# A minibinder and its interface with a Leptospira STAS domain-containing protein

The target was a STAS domain-containing protein from Leptospira.

Target sequence: MSKFKIDGKSAKVTIDTVVIDGYDKIFDEVTQSASKGTVLDVEFLLEEVKKITSSGIAKLLTVKNRMDHYGVKMKIKNLSPDLLEVLKKFKVDDKLGL

Starting binder sequence: MSKRERFEELAIELVKGLMKRQSKFLEGEEGSEEEFKNFLRNAASRLKKYASDEEYESFLEKIERAEPEDEAKLFIDFLWKALQRQ

Backbone model:
């Protein structure tokens, strides 16, 4: 189960699934926290993730857009080289700050 | 469902379609270049009401001139601009 930990106004979100799809509730939880001003920056930690579906890619884009709207800095950390290559292949890396 | 939520669902659908068609093109499937361009024209039409007229027309001009390997980036840029307007 993905974990959402807040320290002050900074959040770390550990994605503990092997495959990211667009339906993980953690994305809604993070977005809600950002909308309430609970967090000012968020790090998504992806060291356990091996694949991302098209729905997952689209969700990451919408989450990034929401964070931008709320003024929350969003970072993606511990991304495998293989997964980074997928994101670059579909041209979403620069939108996600990679 | 809000307008933003409807747009986000559309964005998910369109990214899925983009990835499918780009994969066909990269695999060298016959007819995939024209299928990809047709997909992009239809996707642009569906996104028109979420973008400015200038963004829409600029996108159409760009994809008609682009090499197939550049089309995915052009579409993602267009989609991103539409997302940011919501």
């Amino acid at each position: 189960m993905s974990k959402f930990k807040i320290d002050g106004k900074s959040a770390k979100v550990t994605i503990d699934t092997v495959v990211i799809d667009g339906y993980d509730k953690i994305f809604d939880e993070v977005t809600q926290s950002a909308s309430k001003g609970t967090v000012l920056d968020v790090e998504f930690l992806l060291e356990e993730v091996k694949k991302i579906t098209s729905s997952g890619i689209a969700k990451l884009l919408t989450v990034k857009n929401r964070m931008d709207h709320y003024g929350v800095k969003m970072k993606i950390k511990n991304l495998s080289p293989d997964l980074l290559e997928v994101l670059k292949k579909f041209k979403v890396d620069d939108k996600l700050g990679l | 469902m809000s307008k933003r939520e409807r747009f986000e669902e559309l964005a998910i659908e369109l990214v899925k379609g983009l990835m499918k068609r780009q994969s066909k093109f990269l695999e060298g499937e016959e007819g995939s270049e024209e299928e990809f361009k047709n997909f992009l024209r239809n996707a642009a039409s569906r996104l028109k009401k979420y973008a400015s007229d200038e963004e829409y027309e600029s996108f159409l001009e760009k994809i008609e001139r682009a090499e197939p390997e550049d089309e995915a980036k052009l579409f993602i840029d267009f989609l991103w601009k539409a997302l940011q307007r919501q």

All structures and binding effects described here came from calculation rather than experiment.

## Binder helix 1 near the target's K89 and F90

Trial 1 combined M19->L and L26->I in the binder, and predicted affinity decreased sharply. Like methionine, L19 rested against the target's S54, I57 and F90, but I26 hardly reached the target's K89, which leucine had packed against. The binder's Q22 also lost its hydrogen bond to the K89 backbone, and its I76 left the target's K91. A looser fit around K89 may have contributed, though neither mutation was tested alone.

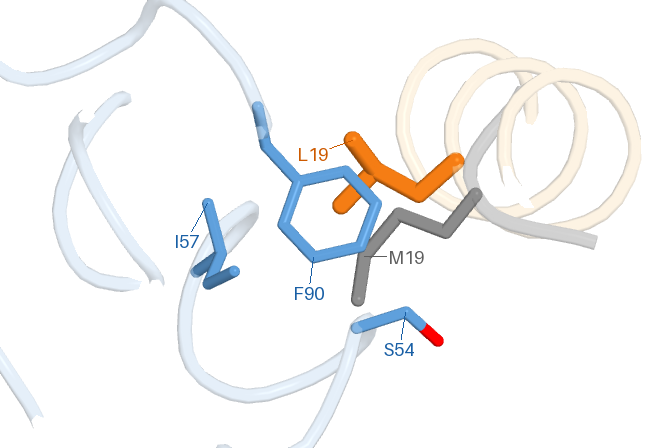
M19->L, with the old side chain in gray, the new one in orange and target residues S54, I57 and F90 in blue. These views use one predicted model apiece and draw its polar contacts as dashes; the text follows the consensus of the predictions, so the two can differ.

## Binder helix 4 along the target's K91 to K95

In trial 2, K73->R was disfavored by the calculation. Lysine had lain against the target's K91, formed a salt bridge with its D94 and sat near its like-charged K95. Arginine kept only the K91 contact, suggesting that the shape of the side chain mattered as well as its charge.

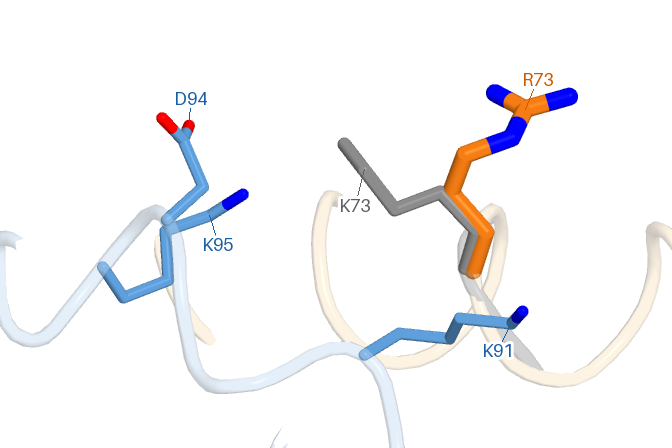
K73->R beside target residues K91, D94 and K95.

With I76->M in trial 3, the modelled interaction got weaker. Isoleucine had nestled among the target's K91, V92 and K95, whereas methionine met only K91. The compact, branched side chain probably fitted better between the valine and the hydrocarbon stems of the lysines.

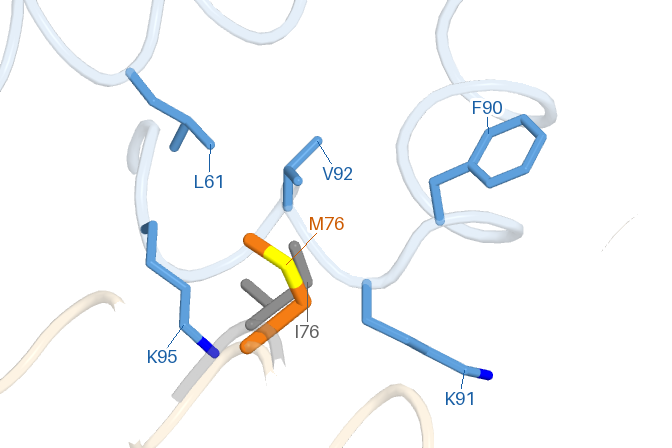
I76->M among target residues L61, F90, K91, V92 and K95.

Trial 4 paired K73->R with W80->F, and the variant was expected to be a much weaker binder. W80 had covered the target's L61, K64, N65 and K95. The variant could not be placed reliably on the target, so its contacts were unknown. Since K73->R alone had cost less, shrinking the aromatic ring likely added to the loss.

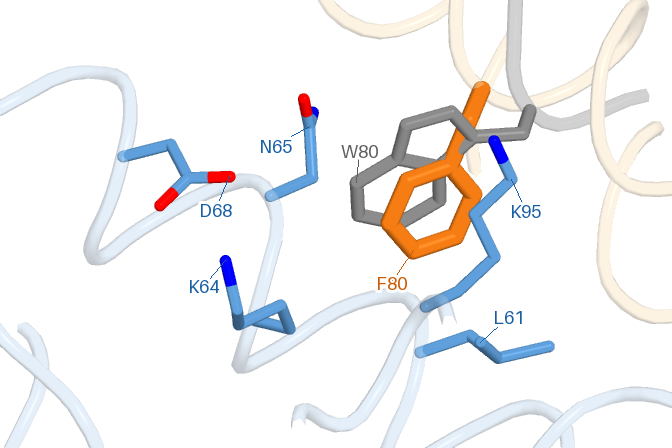
W80->F with target residues L61, K64, N65, D68 and K95.

Trial 5 reversed a charge with D77->K, which greatly decreased predicted affinity. Aspartate had formed a salt bridge with the target's K95, despite lying near the target's negative D94. No dependable complex emerged for the variant, but lysine would plausibly turn the attraction to K95 into repulsion.

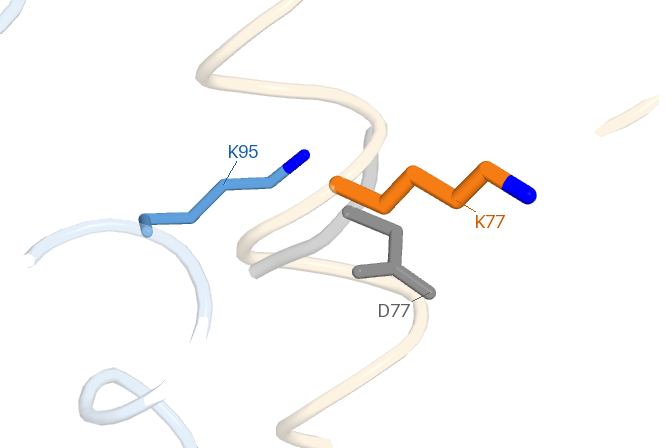
D77->K next to the target's K95.

The neutral replacement D77->T, in trial 6, was also strongly disfavored. Again the binder's placement was uncertain. Threonine would neither repel the target's K95 nor form a salt bridge with it, so losing the negative charge appeared costly in itself.

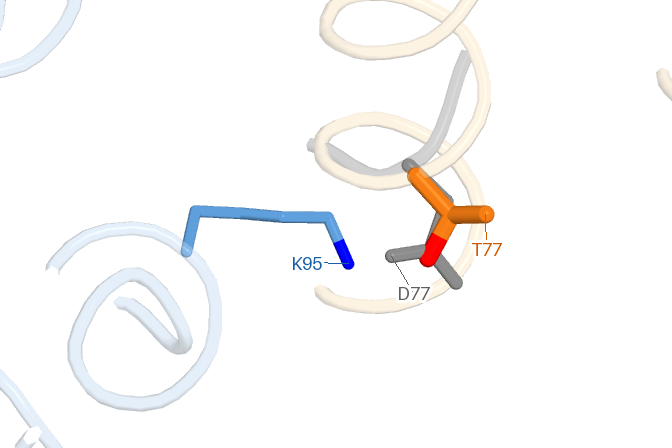
D77->T next to the target's K95.

## Binder helix 4 around the target's N65 and K91

Trial 7 introduced Q84->I, and the modelled interaction got much weaker. Glutamine had only grazed the target's N65 and D68, and isoleucine grazed N65 alone. Farther along the helix, the binder's K73 lost its salt bridge to the target's D94, and its I76 lost contact with the target's K91. The local contacts did not explain so large an effect.

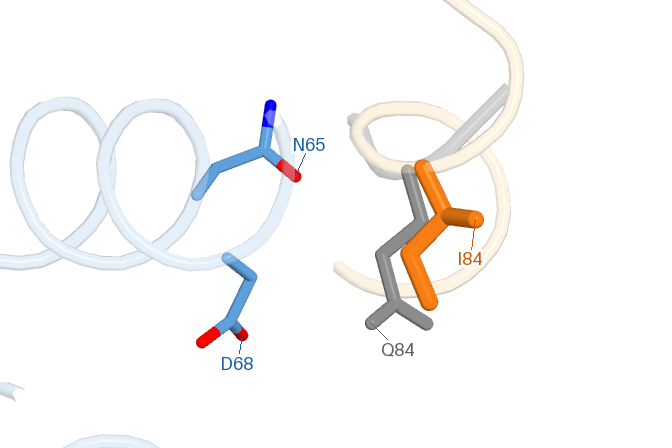
Q84->I near target residues N65 and D68.

In trial 8, L83->F increased predicted affinity. Leucine had contributed a hydrogen bond from its backbone to the target's N65. Phenylalanine kept that bond and added packing against the target's L61 and T62, probably because its larger nonpolar side chain reached surface that leucine had left uncovered. The binder's V15 and M19 also gained contacts with the target's S54 and T53, respectively. This variant replaced the starting design as the parent sequence.

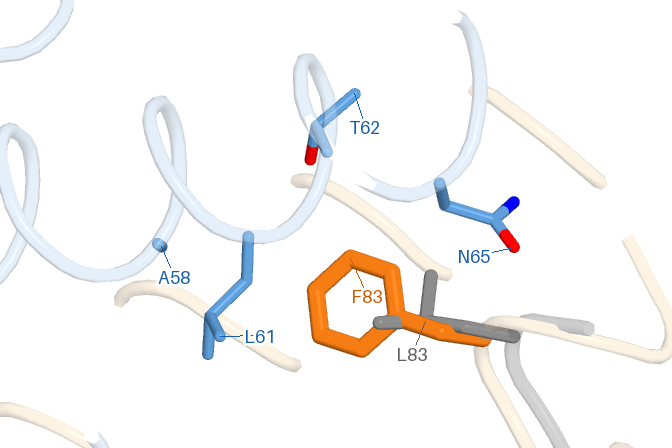
L83->F with target residues A58, L61, T62 and N65.

Trial 9 changed the same position with F83->Q, and predicted affinity fell steeply. Glutamine leaned on the target's N65 but gave up the backbone hydrogen bond and the packing against L61 and T62. A new hydrogen bond from the binder's K16 to the target's S55 came with further packing losses elsewhere. A polar amide seemed poorly suited to the patch around L61.

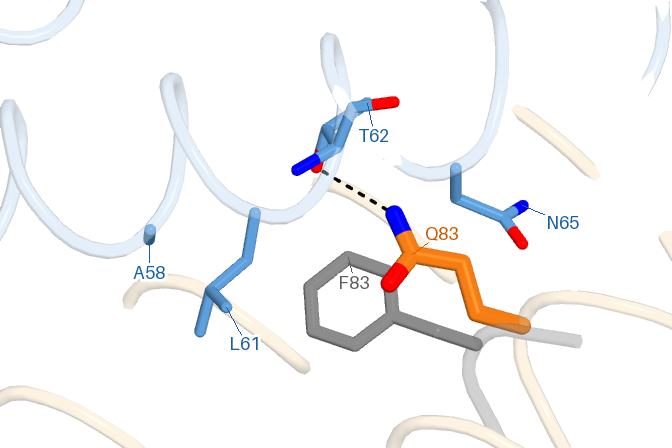
F83->Q with target residues A58, L61, T62 and N65.

The mutation in trial 10, W80->I, was heavily disfavored by the calculation. Tryptophan had spanned the target's L61, K64, N65 and K95, and without it no reliable binding arrangement was found. As in trial 4, a smaller hydrophobic residue apparently could not stand in for the broad indole ring.

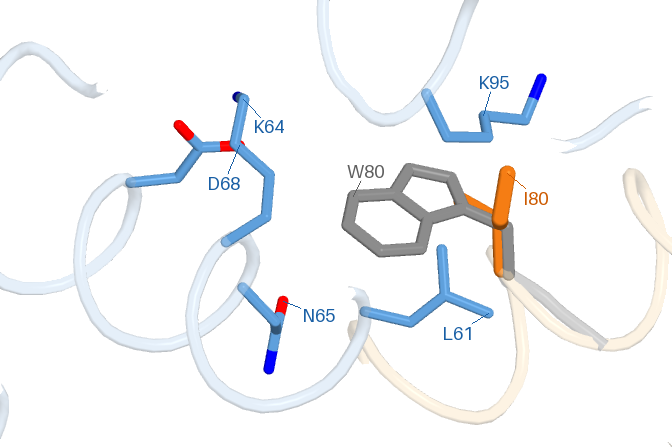
W80->I, laid onto the parent sequence's pose, with target residues L61, K64, N65, D68 and K95.

Trial 11 repeated K73->R, now with F83 present, and predicted affinity decreased again. Both side chains touched the target's K91, while the binder's M19 lost contact with the target's T53. Here K73 had no salt bridge to the target's D94 to begin with, so losing that bridge could not account for both arginine results.

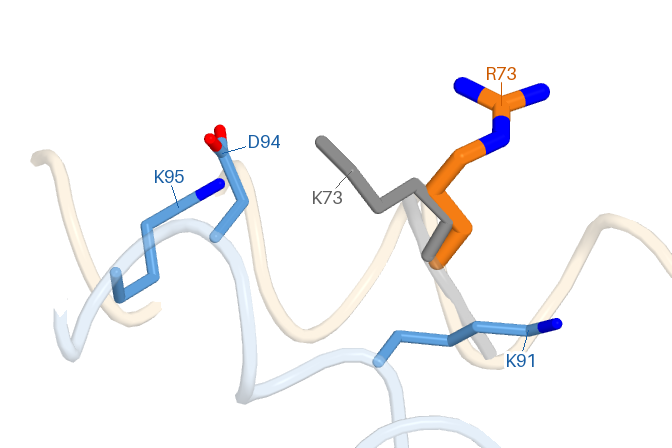
K73->R beside target residues K91, D94 and K95.

## The binder surface facing the target's A58

With A11->Y in trial 12, the design was expected to be a far weaker binder. Alanine, on helix 1, had just brushed the target's A58. Tyrosine reached the target's L61, but the binder's V15 came away from the target's S54 and I57, and its M19 from the target's T53. The bulky ring may have propped the helix off the surface.

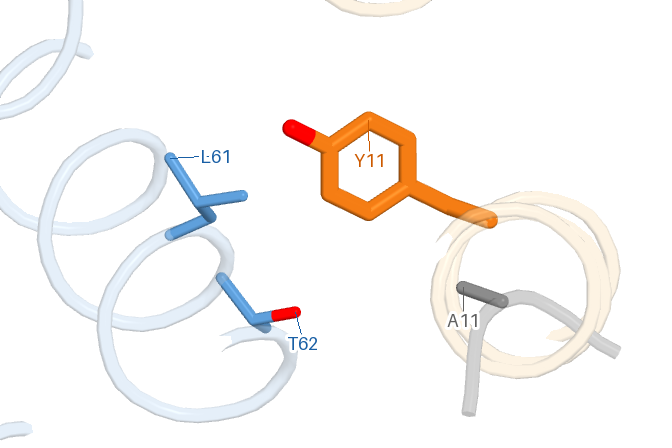
A11->Y near target residues L61 and T62.

Trial 13 brought A11->I together with F83->M, and the modelled interaction got stronger. I11 settled against the target's A58, which alanine had scarcely reached. M83 retained phenylalanine's contacts with the target's L61 and T62 and the backbone hydrogen bond to N65, and it added packing against N65. The binder's M19 lost the target's T53. Both new side chains plausibly improved the nonpolar fit, but their contributions could not be separated. Both entered the parent sequence.

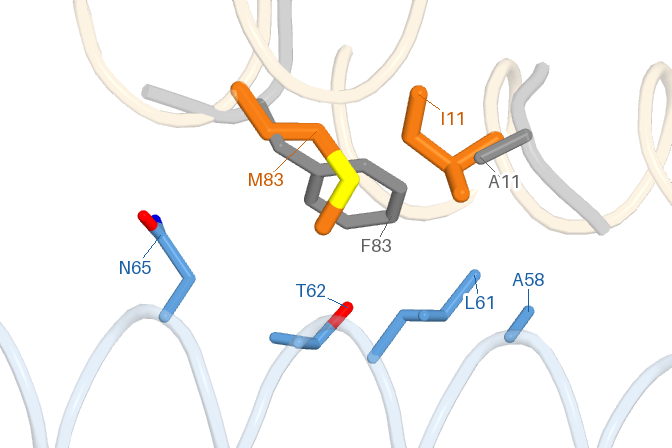
A11->I and F83->M with target residues A58, L61, T62 and N65.

In trial 14, I12->V plus V15->Y decreased predicted affinity. V12 preserved isoleucine's contacts with the target's S55 and A58. Y15 kept the target's I57 and A58, exchanged S54 for V92, and hydrogen-bonded to the F90 backbone. Elsewhere, the binder's I76 lost the target's V92, and its D77 came near the like-charged D94, although its K73 and Q84 gained polar contacts. Tyrosine may have competed with I76 for V92, but these mixed changes gave no clear explanation.

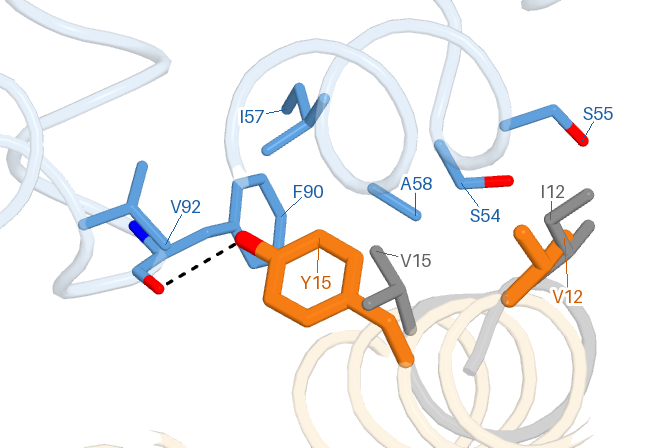
I12->V and V15->Y with target residues S54, S55, I57, A58, F90 and V92.

Trial 15 made the single mutation I12->P, which was favored by the calculation. Isoleucine had touched the target's S55 and A58, and proline touched only A58. The contacts did not explain the gain, and proline often disrupts helices because it lacks a backbone amide hydrogen. P12 was carried into the parent sequence.

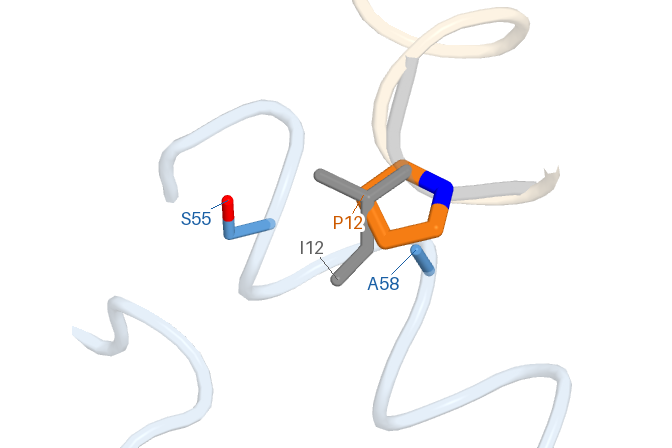
I12->P beside target residues S55 and A58.

## The target's lysines K89 and K95

Trial 16 combined L26->D with D77->I, and the modelled interaction became much weaker. D26 replaced leucine's packing against the target's K89 with a salt bridge, while I77 lost the salt bridge to the target's K95 and barely reached that residue. The binder's Q22 also lost its hydrogen bond to the K89 backbone, and its I76 no longer rested on K95. Removing D77 was a likely cause, given trials 5 and 6, but the effect of L26->D alone remained unknown.

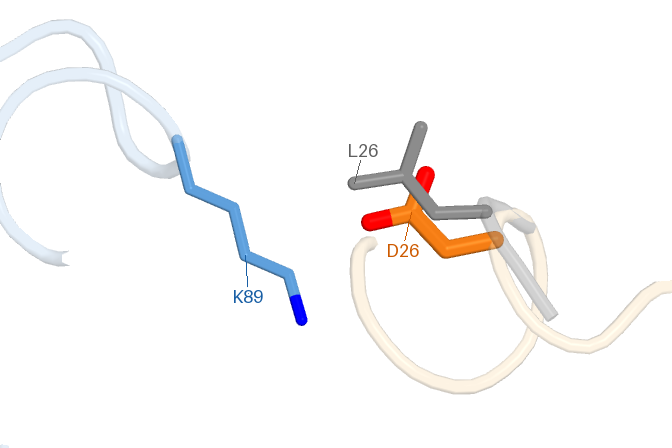
L26->D next to the target's K89.

## The interface as a whole

The best design came from trial 15 and differed from the start by A11->I, I12->P and L83->M. It was expected to be a much stronger binder than the starting design, and its interface was predicted with confidence.

Final binder sequence: MSKRERFEELIPELVKGLMKRQSKFLEGEEGSEEEFKNFLRNAASRLKKYASDEEYESFLEKIERAEPEDEAKLFIDFLWKAMQRQ

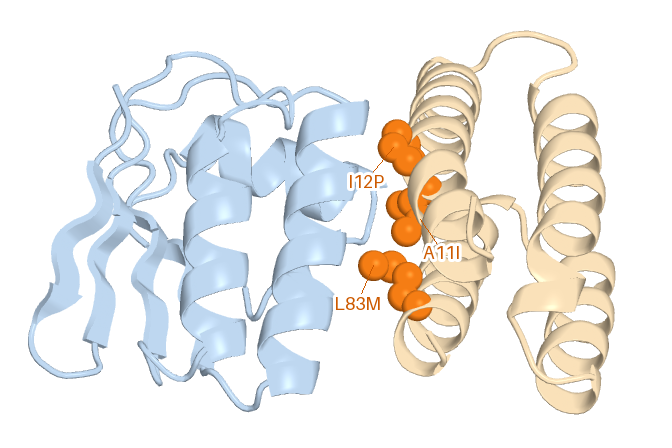
The final complex, with the target in pale blue, the binder in pale orange and the side chains changed by A11->I, I12->P and L83->M as orange spheres.

On binder helix 1, the predictions favored moderately sized nonpolar side chains. I11, P12 and V15 gathered around the target's A58, and M19 lay across its T53, S54, I57 and F90. The binder's Q22 and L26 held the target's K89 through a hydrogen bond to its backbone and through packing, respectively. The binder's E8, never varied, formed a salt bridge with the target's R66.

On binder helix 4, the predictions favored lysine at 73 against the target's K91, branched isoleucine at 76 against its V92, and negatively charged aspartate at 77 paired with its K95. Over the target's L61 and N65, they favored a broad tryptophan at 80 and a hydrophobic residue with good reach at 83, either phenylalanine or, alongside I11, methionine.

The calculation disfavored removing the negative charge at binder position 77, shrinking W80, or placing tyrosine at 11, arginine at 73, methionine at 76, glutamine at 83 or isoleucine at 84. Mutations at 15, 19 and 26 were disfavored too, but were tested only in pairs. Overall, the predictions favored filling the space near the target's A58 and L61 while keeping the binder's I76, D77 and W80 contacts intact.